Engineer: The target is a thioredoxin domain-containing protein from Barbavirus.

Target sequence: MFDKVVLAGAPWCSSCKGMKDVLNSMGVEYEYIDIDTDNGAVFAQQNRIRSLPTTLFTLGNKTEVVIGSKNVQFLKEFIATFKE

Starting minibinder: GSDLEKKQVKKLEKKVDKKSPKHKKFFYKAIKIAFEIAIKNFDEEYTPDEYINILQTIYSFLEYAIDKFEKKDSDKAEKELEKFEDRIILFFQ

This is the structural model for those sequences.
């Protein structure tokens, strides 16, 4: 269970829907931020996001970044490793 | 990534010539800036797949912008182009 999950995307990002679908199918709650907005652009700069989709997972003091659209198997392995 | 980058730049320039000839000079500059910034930052140890994703993101962003300005009134377009240029610098920096 994460304290915060943020998915950075944009309307022109074709692979972002795939990542939304995967997170939804796994029951992972996330905040979506559109980097093609003033607030989203600032968020992307502050977090050095240079490609889409990019997803930030935070638990406690630990934040890990997943770059690109990933499948369920990848994210299961990522989450398992995150707990360590 | 020089070959994929060159292909994408050529495809975008062709699209500008066809869809946004009024803004040709601006979009040629924007394409150059976006890809130069991305290549400069490539040395941050991205995997090959991550690098490809960066180039595809740049392509999609610029393609969207070119389409957005295809039918825009040139007087209003200057303000929007300035905002867009700032967005390129901010996002790909």
């Amino acid at each position: 269970m994460f304290d915060k999950v943020v998915l950075a995307g944009a309307p022109w990002c074709s692979s972002c829907k795939g990542m939304k679908d995967v997170l939804n199918s796994m029951g992972v709650e996330y905040e979506y931020i559109d980097i093609d907005t003033d607030n989203g652009a600032v968020f992307a700069q502050q977090n050095r996001i240079r490609s889409l989709p990019t997803t930030l997972f935070t638990l406690g003091n630990k934040t890990e970044v997943v770059i690109g659209s990933k499948n369920v198997q990848f994210l299961k392995e990522f989450i398992a490793t995150f707990k360590e | 990534g020089s070959d994929l980058e060159k292909k994408q730049v050529k495809k975008l320039e062709k699209k500008v010539d066809k869809k946004s000839p009024k803004h040709k000079k601006f979009f040629y500059k924007a394409i150059k800036i976006a890809f130069e910034i991305a290549i400069k930052n490539f040395d941050e140890e991205y995997t090959p797949d991550e690098y490809i994703n960066i180039l595809q993101t740049i392509y999609s962003f610029l393609e969207y912008a070119i389409d957005k300005f295809e039918k825009k009134d040139s007087d209003k377009a200057e303000k929007e182009l300035e905002k867009f240029e700032d967005r390129i610098i901010l996002f790909f920096q």

Analyst: All structures and binding effects here are model predictions, not experimental findings.

Engineer: What do the binder mutations Thr57Lys, Leu90Ile and Phe92Thr do together? Thr57 sits against the target's Trp12, Ser51 and Leu52, hydrogen-bonding to the Leu52 backbone. Leu90 meets target Ala41 and Gln45, and Phe92 grazes target Arg50.

Analyst: The design scores far below the starting baseline, with no reliable placement on the target. Lysine may be too long for threonine's snug site, but no mutation is isolated.

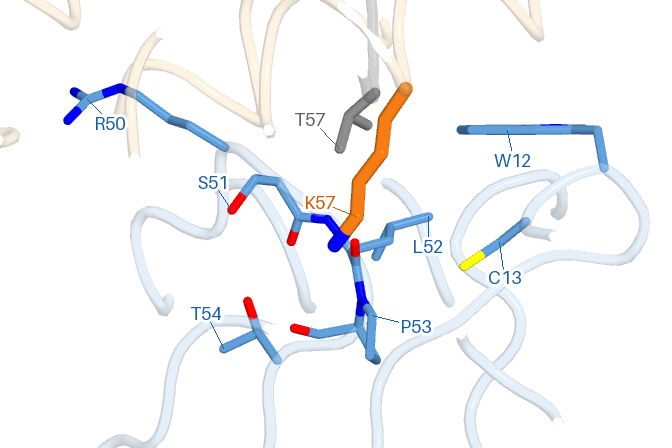
Thr57Lys overlaid on the earlier pose near target Trp12, Ser51 and Leu52, with the old side chain gray, the new one orange and target residues blue. These views use one predicted model apiece and draw its polar contacts as dashes; the text follows the consensus of the predictions, so the two can differ.

Engineer: And Glu50Tyr? Glu50, in helix 3, rests against the target's Ile67.

Analyst: It is expected to hurt. The tyrosine leaves Ile67 and only brushes target Arg50, while binder Asn53 loses hydrogen bonds to target Ser51 and Leu52. The ring may settle poorly in this setting.

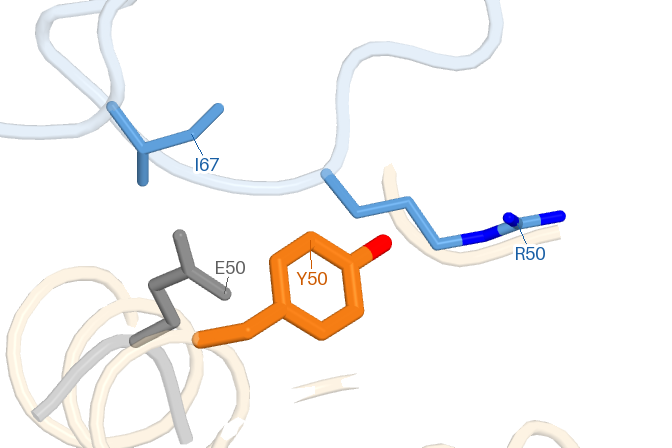
Glu50Tyr with target Arg50 and Ile67.

Engineer: What about Tyr46Arg, Glu50Gln and Phe91Met? Tyr46 hydrogen-bonds to target Arg50, Glu50 touches target Ile67, and Phe91 nestles among the target's Ile35, Ala44 and residues 49 to 52.

Analyst: These land far below the baseline, and the binder's position becomes uncertain. Placing arginine near arginine, or removing the ring from a largely hydrophobic pocket, could each contribute.

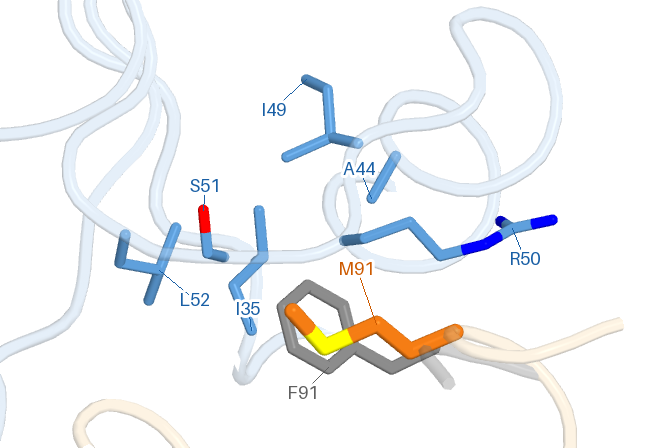
Phe91Met among target Ile35, Ala44, Ile49 and Leu52.

Engineer: How do Tyr64Phe and Leu90Phe fare? Tyr64 lies against target Trp12, and Leu90 against target Ala41 and Gln45.

Analyst: They score level with the baseline. Both keep their partners, suggesting the tyrosine hydroxyl is dispensable and position 90 has room for a ring.

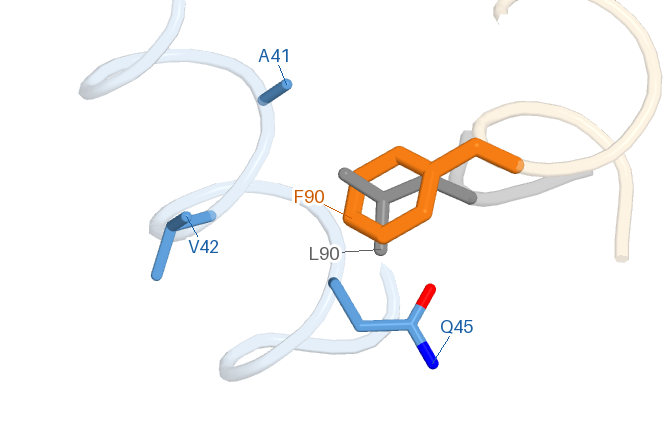
Leu90Phe beside target Ala41 and Gln45.

Engineer: And Ser60Glu with Tyr64His? Both original residues contact the target's Trp12.

Analyst: The pair scores above the baseline and replaces it. Both still touch Trp12, and Glu60 adds hydrogen bonds to target Ser14 and its backbone. Glutamate's longer reach plausibly explains the gain, though histidine may share the credit.

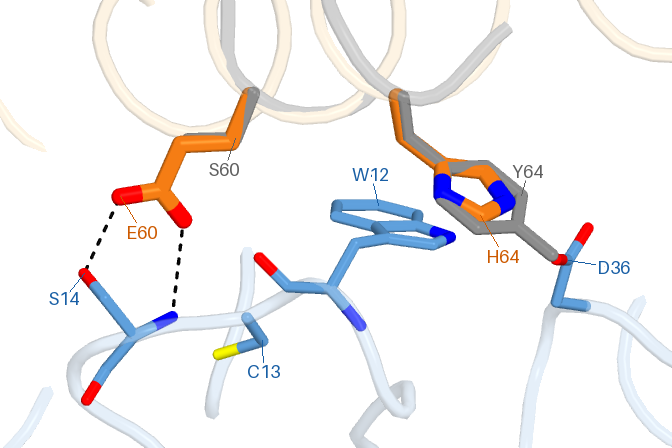
Ser60Glu and Tyr64His near target Trp12 and Ser14.

Engineer: What does Asp49Glu do? Asp49, in helix 3, has no lasting target contact.

Analyst: The prediction is about unchanged, so it is not kept. The longer acid forms a salt bridge with target Lys70, but competition from water may make that worth little.

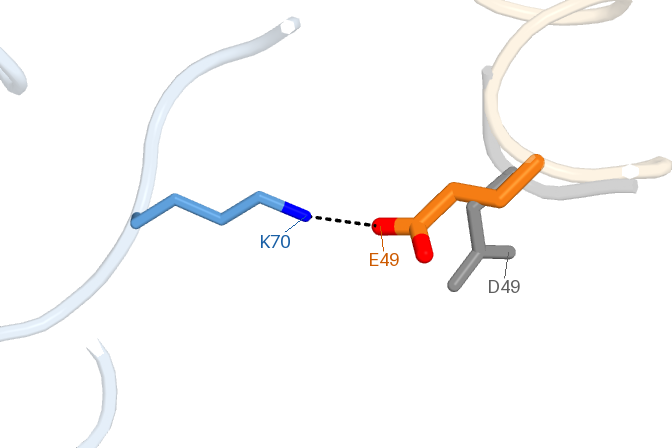
Asp49Glu with target Lys70.

Engineer: What about Glu50Trp and Glu60Tyr? Glu50 meets target Ile67, and Glu60 holds target Trp12 and Ser14.

Analyst: Together they are expected to hurt badly, and no dependable complex emerges. Losing the carboxylate beside Ser14 is one possible cause, and accommodating two large rings is another.

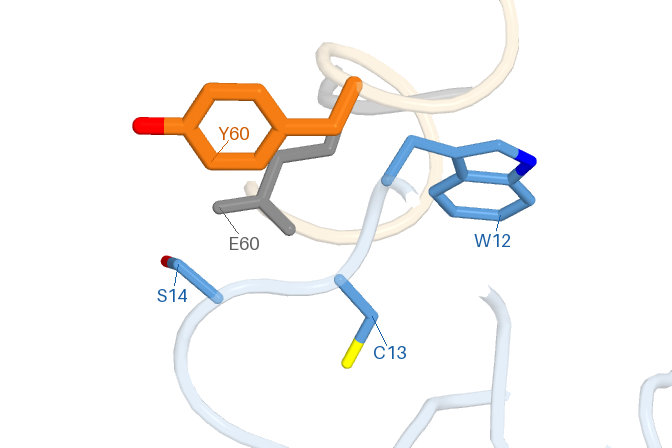
Glu60Tyr near target Trp12, Cys13 and Ser14.

Engineer: And Arg87Met with Gln93Ser? Arg87, in helix 4, forms salt bridges with target Asp36 and Asp38. The backbone of terminal Gln93 hydrogen-bonds to target Arg50.

Analyst: The design scores about even, and the baseline stays. Met87 simply leans on Asp36, so those salt bridges seem dispensable. Ser93 keeps the backbone bond, which needs no particular side chain.

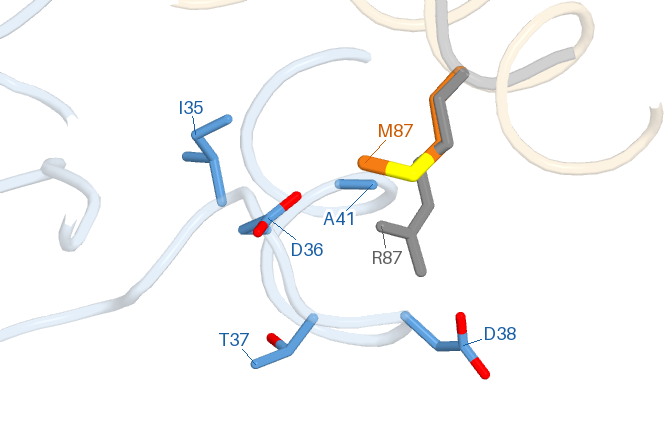
Arg87Met beside target Asp36 and Asp38.

Engineer: How about Glu50Lys, His64Glu and Phe91Arg? Glu50 touches target Ile67, His64 touches target Trp12, and Phe91 fills the pocket by target Ile35 and Leu52.

Analyst: This falls far below the baseline, without a trustworthy binding arrangement. Burying a positive charge in that pocket near target Arg50 is probably costly, although the other mutations may also matter.

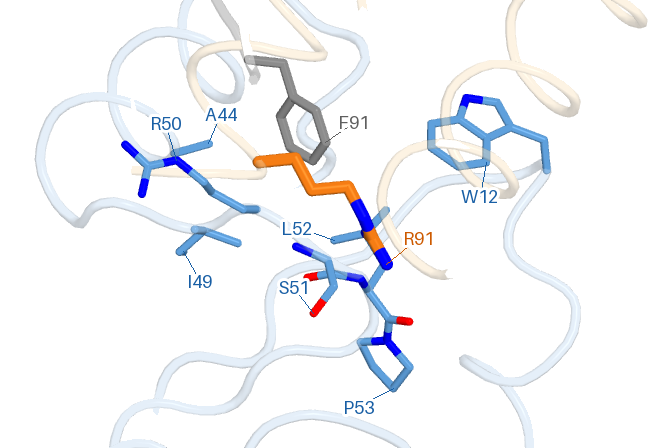
Phe91Arg overlaid on the earlier pose near target Ala44, Arg50 and Leu52.

Engineer: What does Tyr46Phe change? In the current baseline, this loop residue rests on target Ile67.

Analyst: It is expected neither to help nor to hurt, and is left out. Phenylalanine keeps the contact, so the ring appears sufficient.

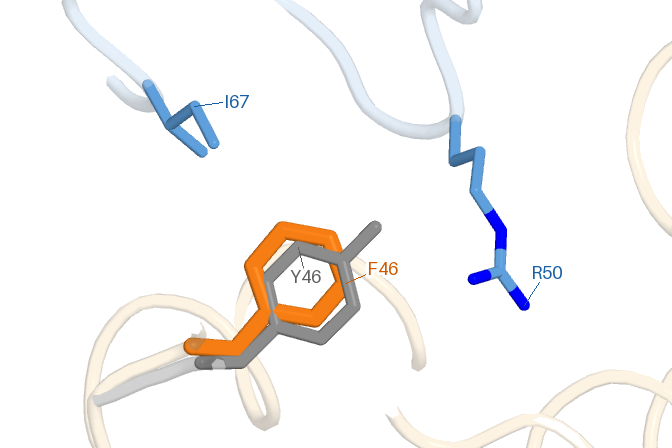
Tyr46Phe with target Arg50 and Ile67.

Engineer: And Glu60Ile, Phe61Met and Gln93Arg? Glu60 and Phe61 flank target Trp12, Glu60 also bonds to target Ser14, and Gln93's backbone bonds to target Arg50.

Analyst: The combination scores far below the baseline. Ile60 and Met61 still touch Trp12, but the Ser14 bonds vanish. Arg93 loses its backbone bond and only skims target Gln45 and Arg50, while binder Thr57 slips off Trp12. The missing hydrogen bonds may account for much of the drop.

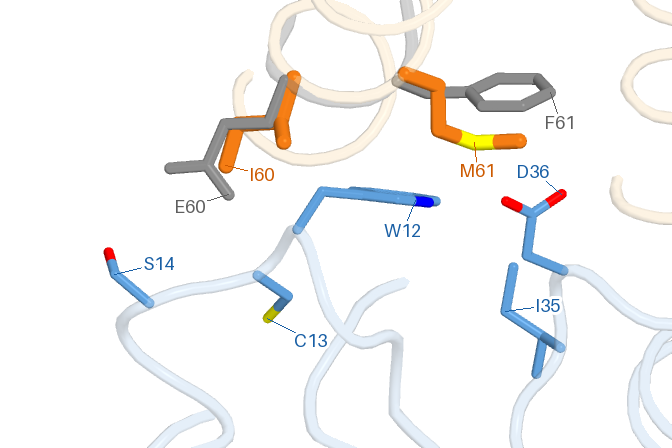
Glu60Ile and Phe61Met near target Trp12 and Ser14.

Engineer: What about Glu50Asp, shortening the residue against target Ile67?

Analyst: It roughly matches the baseline, which stands. Aspartate still reaches Ile67, so the extra length apparently adds little.

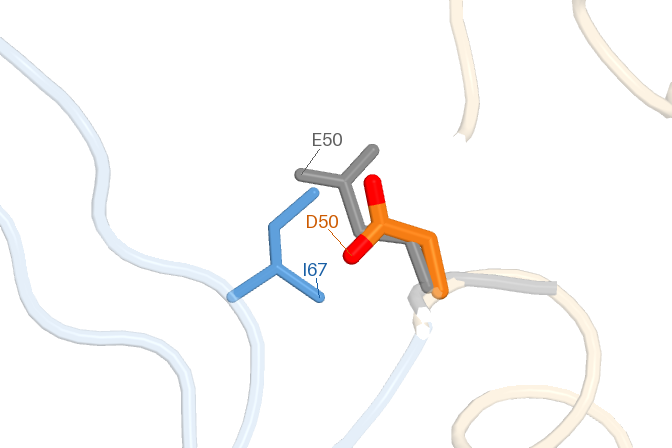
Glu50Asp with target Ile67.

Engineer: How do Phe61Asp and Phe91Tyr do? Phe61 contacts target Trp12, and Phe91 contacts target Ile35, Ala44, Arg50 and Leu52.

Analyst: They are expected to hurt. Asp61 stays against Trp12. Tyr91 keeps Ala44 and gains a backbone hydrogen bond with Arg50, but loses Ile35 and Leu52. Binder Arg87 also releases target Asp38. Both mutations add polarity against hydrophobic surfaces, so either could be responsible.

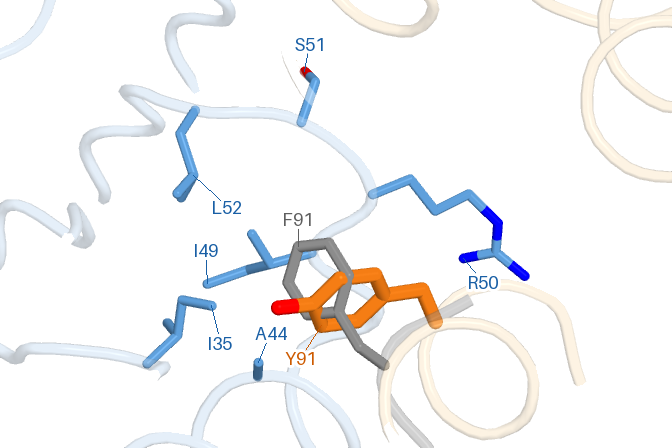
Phe91Tyr among target Ile35, Ala44, Arg50 and Leu52.

Engineer: And Phe61Met alone, replacing the ring against target Trp12?

Analyst: It scores above the baseline and is carried forward. The partner is still Trp12, so the contacts don't explain the gain; flexible methionine may fit the indole better. This points to Glu60Ile or Gln93Arg as the problem in the earlier combination.

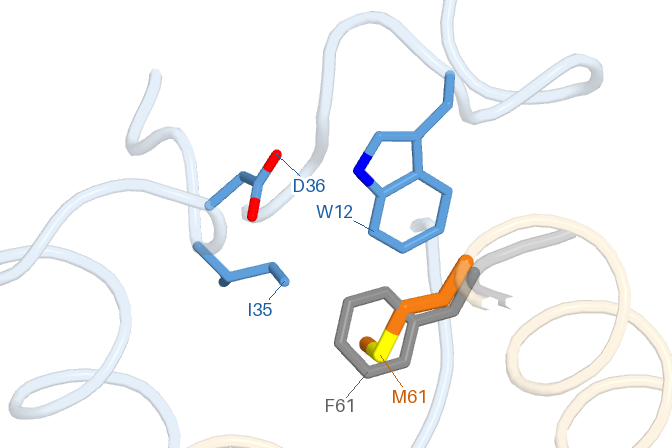
Phe61Met near target Trp12, Ile35 and Asp36.

Engineer: What about Asp49Glu, Glu50Tyr and Lys72Leu? Of the old residues, only Glu50 steadily touches the target, at Ile67.

Analyst: The trio is expected to help and becomes the baseline. Glu49 pairs with target Lys70, Tyr50 now lies on Ile67, and Leu72 makes no lasting contact. Binder Tyr46 leaves Ile67, and binder Asn53 again loses its hydrogen bonds. Earlier, Asp49Glu was neutral and Glu50Tyr hurt, so the surrounding residues may let the ring settle differently. No single mutation can take the credit.

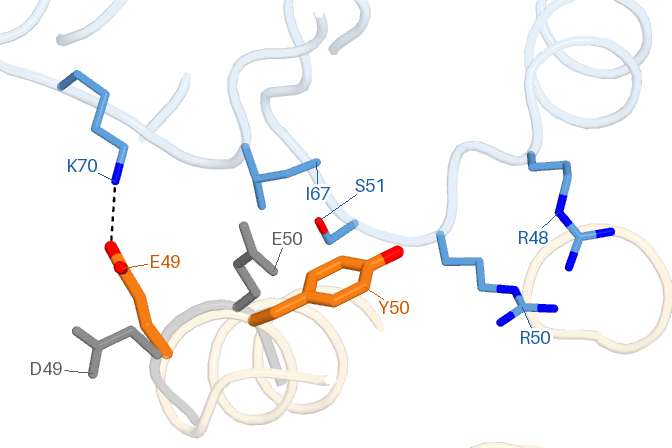
Glu50Tyr and Asp49Glu with target Ile67 and Lys70.

Engineer: And Glu60Trp? Glu60 touches target Trp12 and hydrogen-bonds to target Ser14.

Analyst: That scores below the baseline. Tryptophan contacts target Trp12 and Cys13 but gives up the Ser14 bonds. Binder Lys83 loses a salt bridge with target Asp38, while binder Arg87 gains one with target Asp36. Added bulk apparently cannot replace glutamate's hydrogen bonds.

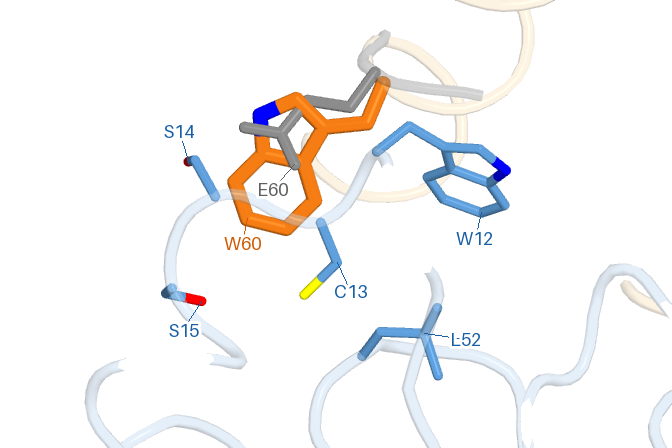
Glu60Trp near target Trp12, Cys13 and Ser14.

Engineer: Which design is best overall?

Analyst: The one carrying Asp49Glu, Glu50Tyr, Ser60Glu, Phe61Met, Tyr64His and Lys72Leu. It scores far above the start, with a confidently predicted interface.

Final sequence: GSDLEKKQVKKLEKKVDKKSPKHKKFFYKAIKIAFEIAIKNFDEEYTPEYYINILQTIYEMLEHAIDKFEKLDSDKAEKELEKFEDRIILFFQ

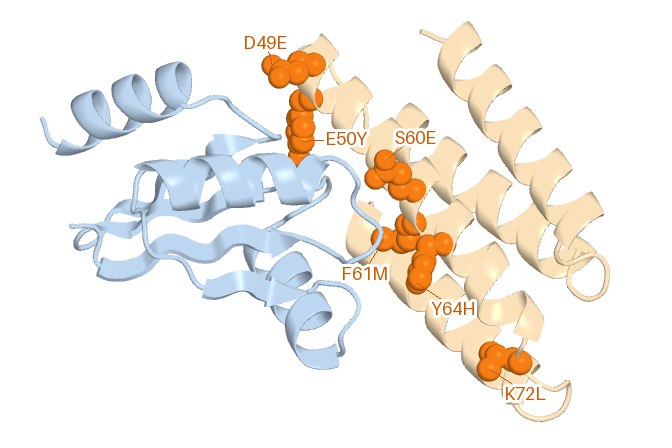
The final complex, with the target pale blue, the binder pale orange and side chains that differ from the start as orange spheres.

Engineer: What does this target want from a binder?

Analyst: The predictions favor surrounding the target's Trp12 with binder Thr57, Glu60, Met61 and His64. Compact Thr57 also bonds to the target's Leu52 backbone, Glu60 supplies a carboxylate for target Ser14, and position 61 prefers methionine to phenylalanine. Binder Phe91 fills the pocket by target Ile35, Ala44, Ile49 and Leu52. At the edge, binder Glu49 and Tyr50 suit target Lys70 and Ile67, though their benefit appears only in combination. Binder positions 46, 87 and 90 tolerate some substitution.

The predictions argue against hydrophobic or aromatic residues at binder position 60. They also discourage lysine at 57, aspartate at 61 and replacing Phe91, although those changes appear only alongside other mutations.